Client: The target is large ribosomal subunit protein uL24 from Sulfurimonas denitrificans. What site are we looking at?

Consultant: A surface of strands and adjoining loops, where charged side chains surround several hydrophobic ones. All structures and outcomes here are computed predictions, unchecked by experiment.

Client: Here is the target sequence: MAKFKFKKGDTVEIIAGDDRGTKATVLAVLPKKNKVIVEGCKIVKKAIKPTEENTKGGHLNKEMPIDVSNVRKVEA

The starting binder is an antibody Fv: VH: QVQLVQSGAEVKKPGASVKVSCKASGYDFLGYFIHWVRQAPGQGLEWMGRINPHRGRAKYAPRLQDRVTMTRDTSTSTVYMELSSLRSEDTAVYYCARSEFRSFAYWGQGTTVTVSS VL: DVVMTQSPLSLPVTLGQPASISCKSSQSLLSDYGLIWLNWFQQRPGQSPRRLIYEASERESGVPDRFSGSGSGTDFTLKISRVEAEDVGVYYCMQSLQLPYTFGQGTRLEIK

Folding the sequences together gives this model.
Amino acid sequence: MAKFKFKKGDTVEIIAGDDRGTKATVLAVLPKKNKVIVEGCKIVKKAIKPTEENTKGGHLNKEMPIDVSNVRKVEA
Amino acid sequence: QVQLVQSGAEVKKPGASVKVSCKASGYDFLGYFIHWVRQAPGQGLEWMGRINPHRGRAKYAPRLQDRVTMTRDTSTSTVYMELSSLRSEDTAVYYCARSEFRSFAYWGQGTTVTVSS
Amino acid sequence: DVVMTQSPLSLPVTLGQPASISCKSSQSLLSDYGLIWLNWFQQRPGQSPRRLIYEASERESGVPDRFSGSGSGTDFTLKISRVEAEDVGVYYCMQSLQLPYTFGQGTRLEIK
């Protein structure tokens, strides 16, 4: 049975793209999509919808999924 | 064991700058963001910013971004927080803390900065 | 910025009795991938803050099981099932959904 390589809490290094060389912690895994969410990496600015308490909305910075081919596990 | 050891107390006059250090040990310094949080006397906690030690890039609280600078020295595993144009309202204990799951499991001992005429 | 509102701000408690602290956020702290970015810290007199709870309900290693966190969305609670003398201090909630991270005003727990 196949195991997904990464788990929440692993320290990883980004090996491609704009965040190349960054080490950070896995926040979540998406095994079916072969992706991980890494703290502070691949950040995009996302508009948030107005609510009763925040009628103007605003923006949320969000980590986008990273393909595991662009990430390697770092030994503690 | 993870340790964050901060520099000693500072007394400054309004208009001066202060630079507080935070030396990390017991873990891979490059793998975790370091945050700075301050606490004015008798007051709550205020997040000031964070630095990625590997890349040296920082993000700051908008209220402070014109006056705060965070840097690091990878050879000594030390981060620095510098606050300029000091005001009496900047009198506080300044803490460094290591990121873990977007939270702070490890804190420095705190550095008291007093701004007085 | 996300506003965090704690209540009560002062909480006198008899030793051995339960205590409950409320924290409300101005927006949901539930992430797109199911984590809840709400944290609780304890600060004893003269000490650095200490993490008690992360992800709304996960207890930090070494924290007694009389501490528990609950809630989702915008309403969160820290409970102490039986208050002990060493629990005196100030308790803070903090959201870490987005920068800048923001704290509640703090709740001062005292033994009466």
């Amino acid at each position: 049975m196949a195991k997904f390589k990464f788990k929440k809490g692993d320290t990883v290094e980004i090996i491609a793209g704009d965040d190349r060389g960054t080490k950070a912690t896995v926040l979540a895994v998406l095994p079916k999509k072969n992706k991980v969410i890494v703290e502070g990496c691949k950040i995009v600015k996302k508009a948030i919808k107005p609510t009763e308490e925040n009628t103007k909305g605003g923006h949320l910075n969000k980590e986008m999924p990273i393909d595991v081919s662009n990430v390697r596990k770092v030994e503690a | 064991q993870v340790q964050l050891v901060q520099s000693g107390a500072e007394v400054k006059k309004p208009g001066a700058s202060v630079k507080v250090s935070c030396k990390a040990s017991g873990y891979d310094f490059l793998g975790y963001f370091i945050h700075w949080v301050r606490q004015a006397p008798g007051q709550g906690l205020e997040w000031m910013g964070r630095i990625n030690p590997h890349r040296g890039r920082a993000k700051y609280a908008p209220r402070l971004q014109d006056r705060v600078t965070m840097t690091r020295d990878t050879s000594t595993s030390t981060v620095y927080m510098e606050l300029s144009s000091l005001r009496s309202e900047d009198t506080a204990v300044y803490y460094c803390a290591r990121s873990e799951f977007r939270s702070f499991a490890y804190w420095g001992q705190g550095t008291t900065v007093t701004v007085s005429s | 910025d996300v506003v965090m509102t704690q209540s009560p701000l002062s909480l006198p408690v008899t030793l051995g009795q339960p205590a409950s602290i409320s924290c409300k956020s101005s927006q949901s702290l539930l992430s797109d991938y199911g984590l809840i970015w709400l944290n609780w810290f304890q600060q004893r007199p003269g000490q650095s803050p200490r993490r008690l709870i992360y992800e709304a309900s996960e207890r930090e290693s070494g924290v007694p099981d009389r501490f528990s966190g609950s809630g989702s969305g915008t309403d969160f609670t820290l409970k102490i099932s039986r208050v002990e003398a060493e629990d005196v201090g100030v308790y803070y909630c903090m959201q870490s959904l987005q920068l800048p991270y923001t704290f509640g005003q703090g709740t001062r727990l005292e033994i009466k």

Consultant: I mark binder residues HC for heavy chain and LC for light chain, numbered sequentially along each.

Client: What happens to binding in the HC R102K variant?

Consultant: It likely goes up. The starting design has no dependable placement on the target, whereas this one settles with HC K102, in CDR-H3, against target L27, E39 and E63, forming a salt bridge to E63. The charge is unchanged, so lysine's slimmer tip may simply fit better. This becomes the working design.

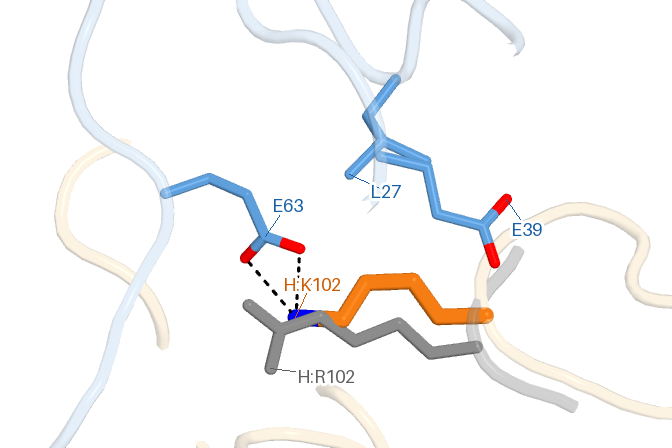
HC R102K beside target L27, E39 and E63, with the old side chain gray, the new one orange and target residues blue. These views use one predicted model apiece and draw its polar contacts as dashes; the text goes by what most predictions agree on, which may be fewer bonds.

Client: Imagine the working design with only LC L35W added. How would its affinity compare?

Consultant: Predicted affinity is lower. LC L35, in CDR-L1, only grazes target K8, L27 and A28, and with tryptophan the binder can no longer be placed reliably. There may be too little room for the large ring. Leucine stays.

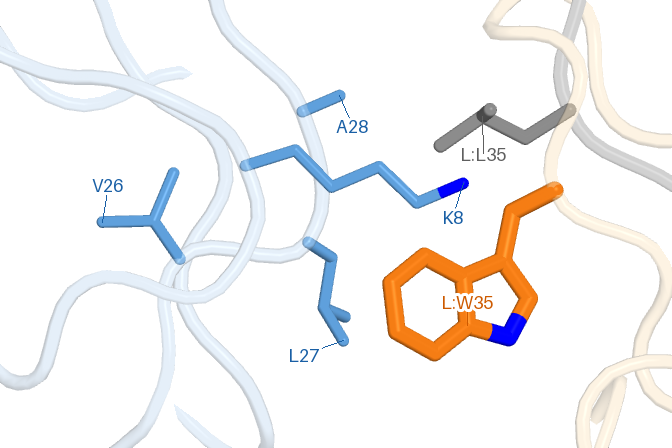
LC L35W with target K8, V26, L27 and A28.

Client: Tell me plainly whether HC G31N with LC D32Y helps or harms binding.

Consultant: The pair is predicted to help greatly. In CDR-L1, LC D32 gives up a salt bridge to target K62, and the tyrosine lies against target I37 and P65, a hydrophobic surface suited to a ring. In CDR-H1, the glycine's faint contacts give way to HC N31 resting on target T11.

Elsewhere, HC R50 and N52 gain hydrogen bonds to the backbone of target G40 and K23 respectively, and HC F101 meets target T25, while HC H54 stops leaning on target G21. I can't divide the credit between the mutations, and both join the working design.

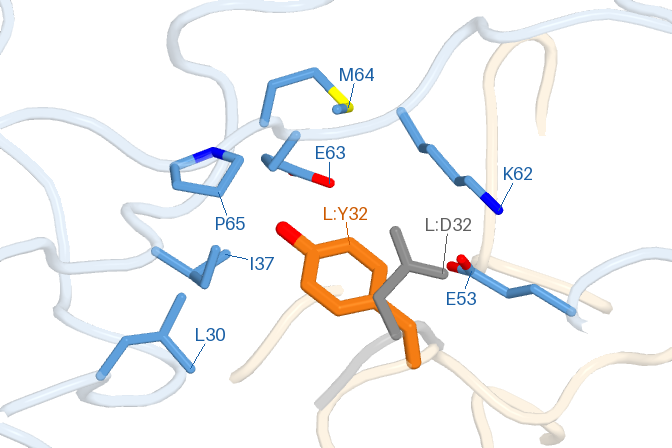
LC D32Y with nearby target residues, including I37, K62 and P65.

Client: What happens to binding with HC N52M and HC R57K?

Consultant: It likely goes down, so neither is kept. Both lie in CDR-H2. Methionine still touches target T22 but cannot make asparagine's hydrogen bond to the target K23 backbone. HC R57 forms salt bridges with target D18 and D19 and bonds to the D18 backbone, whereas lysine hardly reaches D18. Either loss could matter.

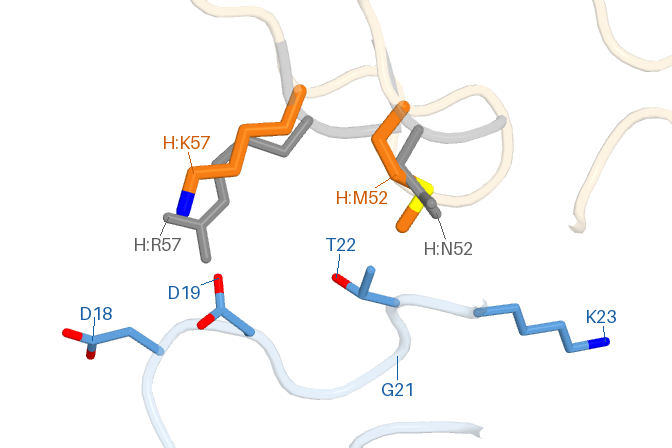
HC N52M and HC R57K with target D18, D19, G21, T22 and K23.

Client: Suppose the only difference is HC F33L. How does affinity compare?

Consultant: It is expected to be much lower. HC F33, in CDR-H1, lies against target E39 and G40, which leucine only brushes. HC N31 also loses target T11, and HC N52 loses target T22 and K23. I infer that the flat ring covers the surface at the glycine and steadies its neighbors. Phenylalanine stays.

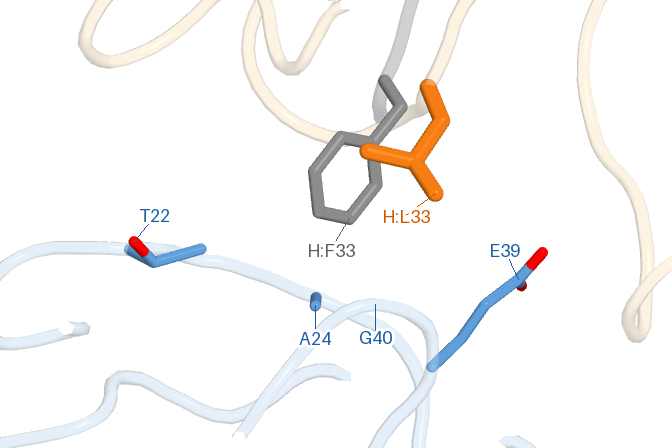
HC F33L with target T22, A24, E39 and G40.

Client: Does HC R57K together with LC L97F help or harm?

Consultant: It harms predicted binding, and the working design stands. The lysine holds no lasting target contact, giving up arginine's grip on target D18 and D19, and HC N52 shifts its hydrogen bond from target K23 to T22. LC 97, in CDR-L3, touches target K62 with either side chain. That casts suspicion on the lysine, though this pair cannot prove it.

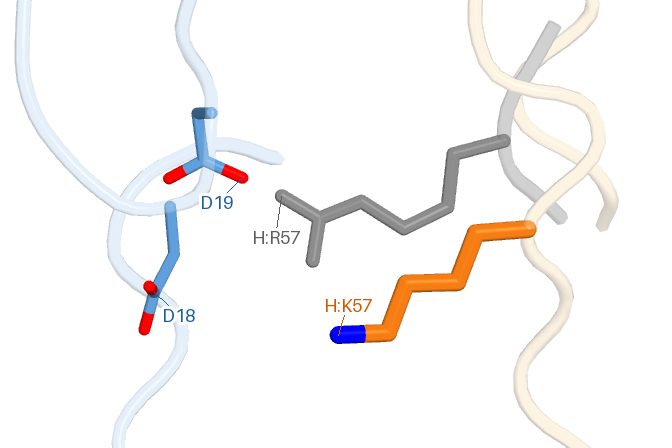
HC R57K with target D18 and D19.

Client: What happens to binding in the LC W37Y variant?

Consultant: It likely drops sharply. LC W37, in CDR-L1, presses against target L27, while tyrosine scarcely reaches it. HC R57 loses its salt bridge to target D19, and HC N52 again switches its bond to target T22. A new bond from LC Q98 to the target H59 backbone doesn't compensate. Covering that leucine probably takes the larger ring, so tryptophan stays.

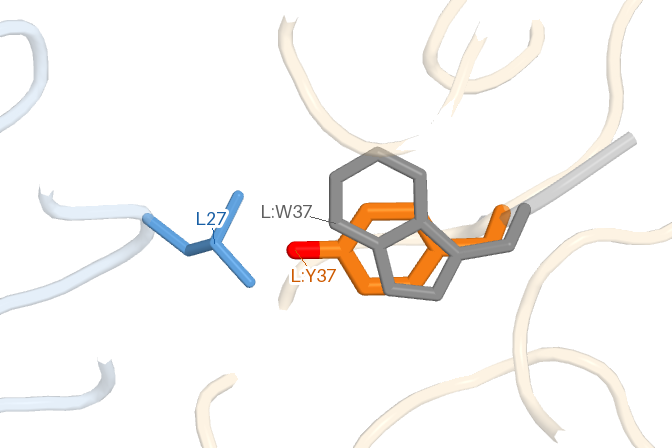
LC W37Y with target L27.

Client: Picture the working design with HC L30T and HC F33L. Where would its affinity stand?

Consultant: Far lower, by prediction, so both are dropped. HC 30, in CDR-H1, only skims target K23 either way. Leucine at HC 33 again loosens contact with target E39 and G40, with the same losses at HC N31 and N52. Since HC F33L alone does similar damage, it probably accounts for this.

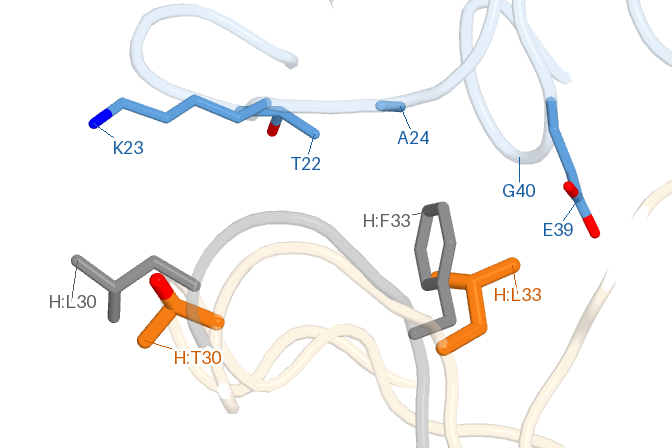
HC L30T and HC F33L with target T22, K23, A24, E39 and G40.

Client: Plainly, does LC L97F alone help or harm?

Consultant: Neither, really: predicted binding is about the same, and leucine stays. Both side chains rest against target K62, while LC Y32 trades target P65 for L30. This suggests that HC R57K caused the decline when the two were paired, perhaps because lysine cannot span the aspartates as arginine's broad tip does.

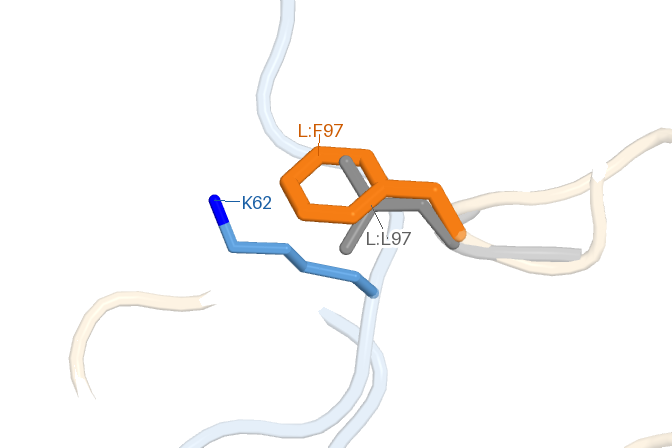
LC L97F with target K62.

Client: What happens to binding with HC Y32H and HC R55S?

Consultant: It likely falls, and neither is kept. HC R55, in CDR-H2, hydrogen bonds to the target backbone from D18 through G21, while serine keeps no stable contact. HC 32, in CDR-H1, lightly touches target K23 and T25 before and after. The lost arginine bonds look costly, but the pair doesn't isolate them.

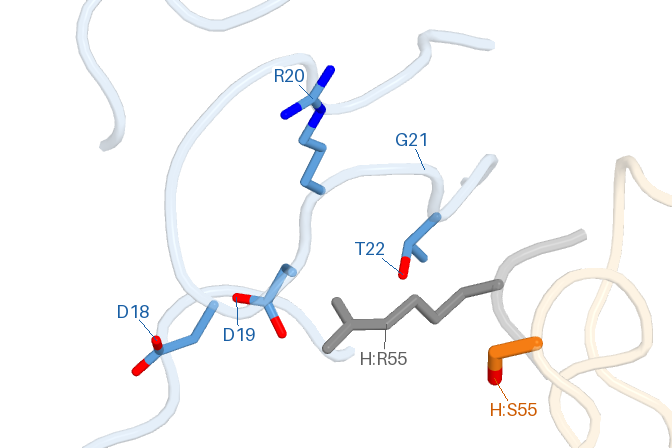
HC R55S with target D18, D19, R20, G21 and T22.

Client: Imagine a version differing only by HC R55H and HC K102Y. How would affinity compare?

Consultant: It is predicted to be far lower, and no convincing bound arrangement emerges. The variant removes both the arginine that follows the target's D18 loop and the lysine that pairs with target E63. Losing those long, positive side chains is a plausible cause, but I can't apportion blame. The working design keeps both.

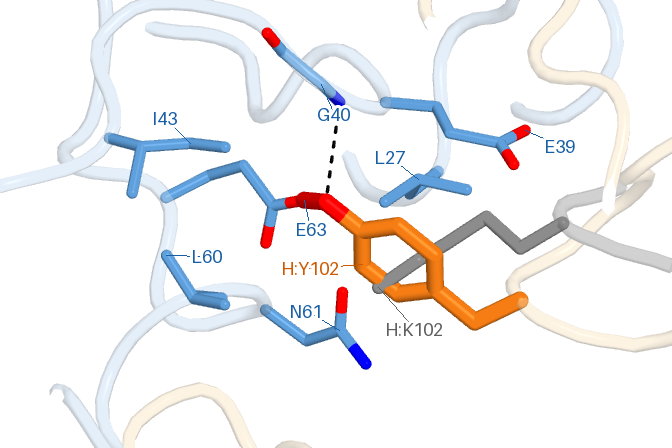
HC K102Y with nearby target residues, including L27, E39 and E63.

Client: Tell me whether HC H54S plus LC L97F helps or harms.

Consultant: Neither, as modelled, so they aren't adopted. Serine at HC 54, in CDR-H2, preserves histidine's bond to the target G21 backbone and its contact with target K23, and adds a bond to the K23 backbone. LC F97 still meets target K62. A small polar side chain seems able to do the histidine's job.

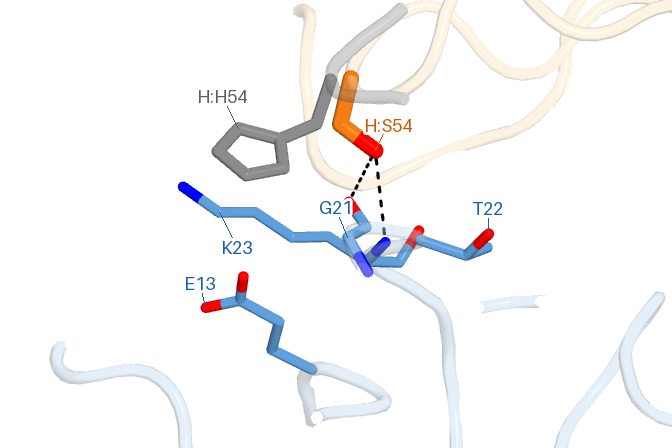
HC H54S with target E13, G21, T22 and K23.

Client: What happens to binding with HC D28T and HC F33L?

Consultant: It likely goes down, and both are set aside. HC 28, in CDR-H1, has no persistent target contact with either residue. HC L33 once more sits loosely at target E39 and G40, and HC N31 and N52 lose their contacts. The decline is milder than with HC F33L alone, which the contacts don't explain.

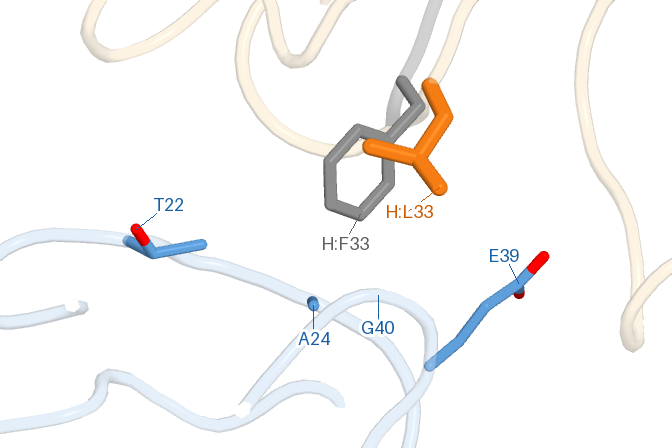
HC F33L with target T22, A24, E39 and G40.

Client: If only HC I34M changes, how does affinity compare?

Consultant: Expected affinity is roughly unchanged. Neither residue at this CDR-H1 position engages the target steadily, and one hydrophobic side chain presumably substitutes for the other. Isoleucine stays.

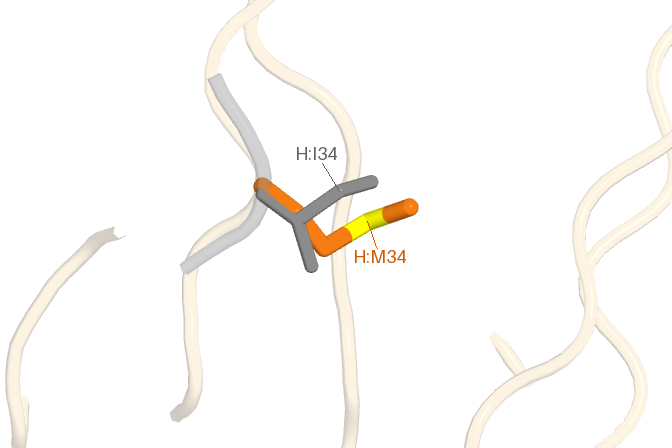
HC I34M, with no target residue near enough to be drawn.

Client: Does HC Y32H by itself help or harm?

Consultant: It is predicted to harm binding, so tyrosine stays. Its own contacts with target K23 and T25 are faint, and histidine keeps only the one with K23. Yet HC N31 loses target T11, and HC N52 moves its bond from the target K23 backbone to T22. The tyrosine may hold the neighboring loops in shape. This also means the earlier decline with HC R55S can't be pinned on the serine.

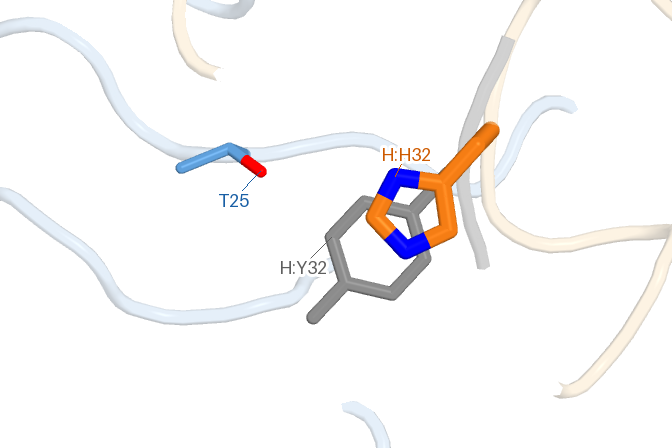
HC Y32H with target T25.

Client: Which design comes out best overall?

Consultant: The one carrying HC G31N, HC R102K and LC D32Y. It is predicted to bind far better than the start, with moderate confidence in its interface. Its sequence is: VH: QVQLVQSGAEVKKPGASVKVSCKASGYDFLNYFIHWVRQAPGQGLEWMGRINPHRGRAKYAPRLQDRVTMTRDTSTSTVYMELSSLRSEDTAVYYCARSEFKSFAYWGQGTTVTVSS VL: DVVMTQSPLSLPVTLGQPASISCKSSQSLLSYYGLIWLNWFQQRPGQSPRRLIYEASERESGVPDRFSGSGSGTDFTLKISRVEAEDVGVYYCMQSLQLPYTFGQGTRLEIK

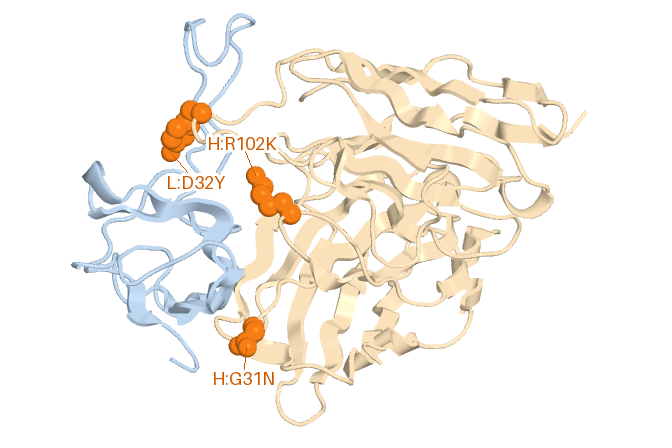
The whole complex, with the target pale blue, the binder pale orange and the side chains changed from the start as orange spheres.

Client: So what does this target want from a binder?

Consultant: The predictions favor lysine over arginine at HC 102, beside target E39 and E63. They favor aromatic rings too: phenylalanine at HC 33 over target E39 and G40, and tryptophan at LC 37 on target L27. Tyrosine at LC 32, on target I37 and P65, and asparagine at HC 31, on target T11, are supported as a pair.

Along target D18 to K23, they favor CDR-H2 side chains that make salt bridges and bond to the backbone. The case is strongest for arginine at HC 57, while HC N52 and R55 are supported by their contacts and by paired mutations only.

HC 34, HC 54 and LC 97 tolerate the replacements tried, without predicted gain. The predictions argue against shrinking the side chains at HC 33 and LC 37, putting tryptophan at LC 35, or swapping HC Y32 for histidine, however lightly that tyrosine touches the target.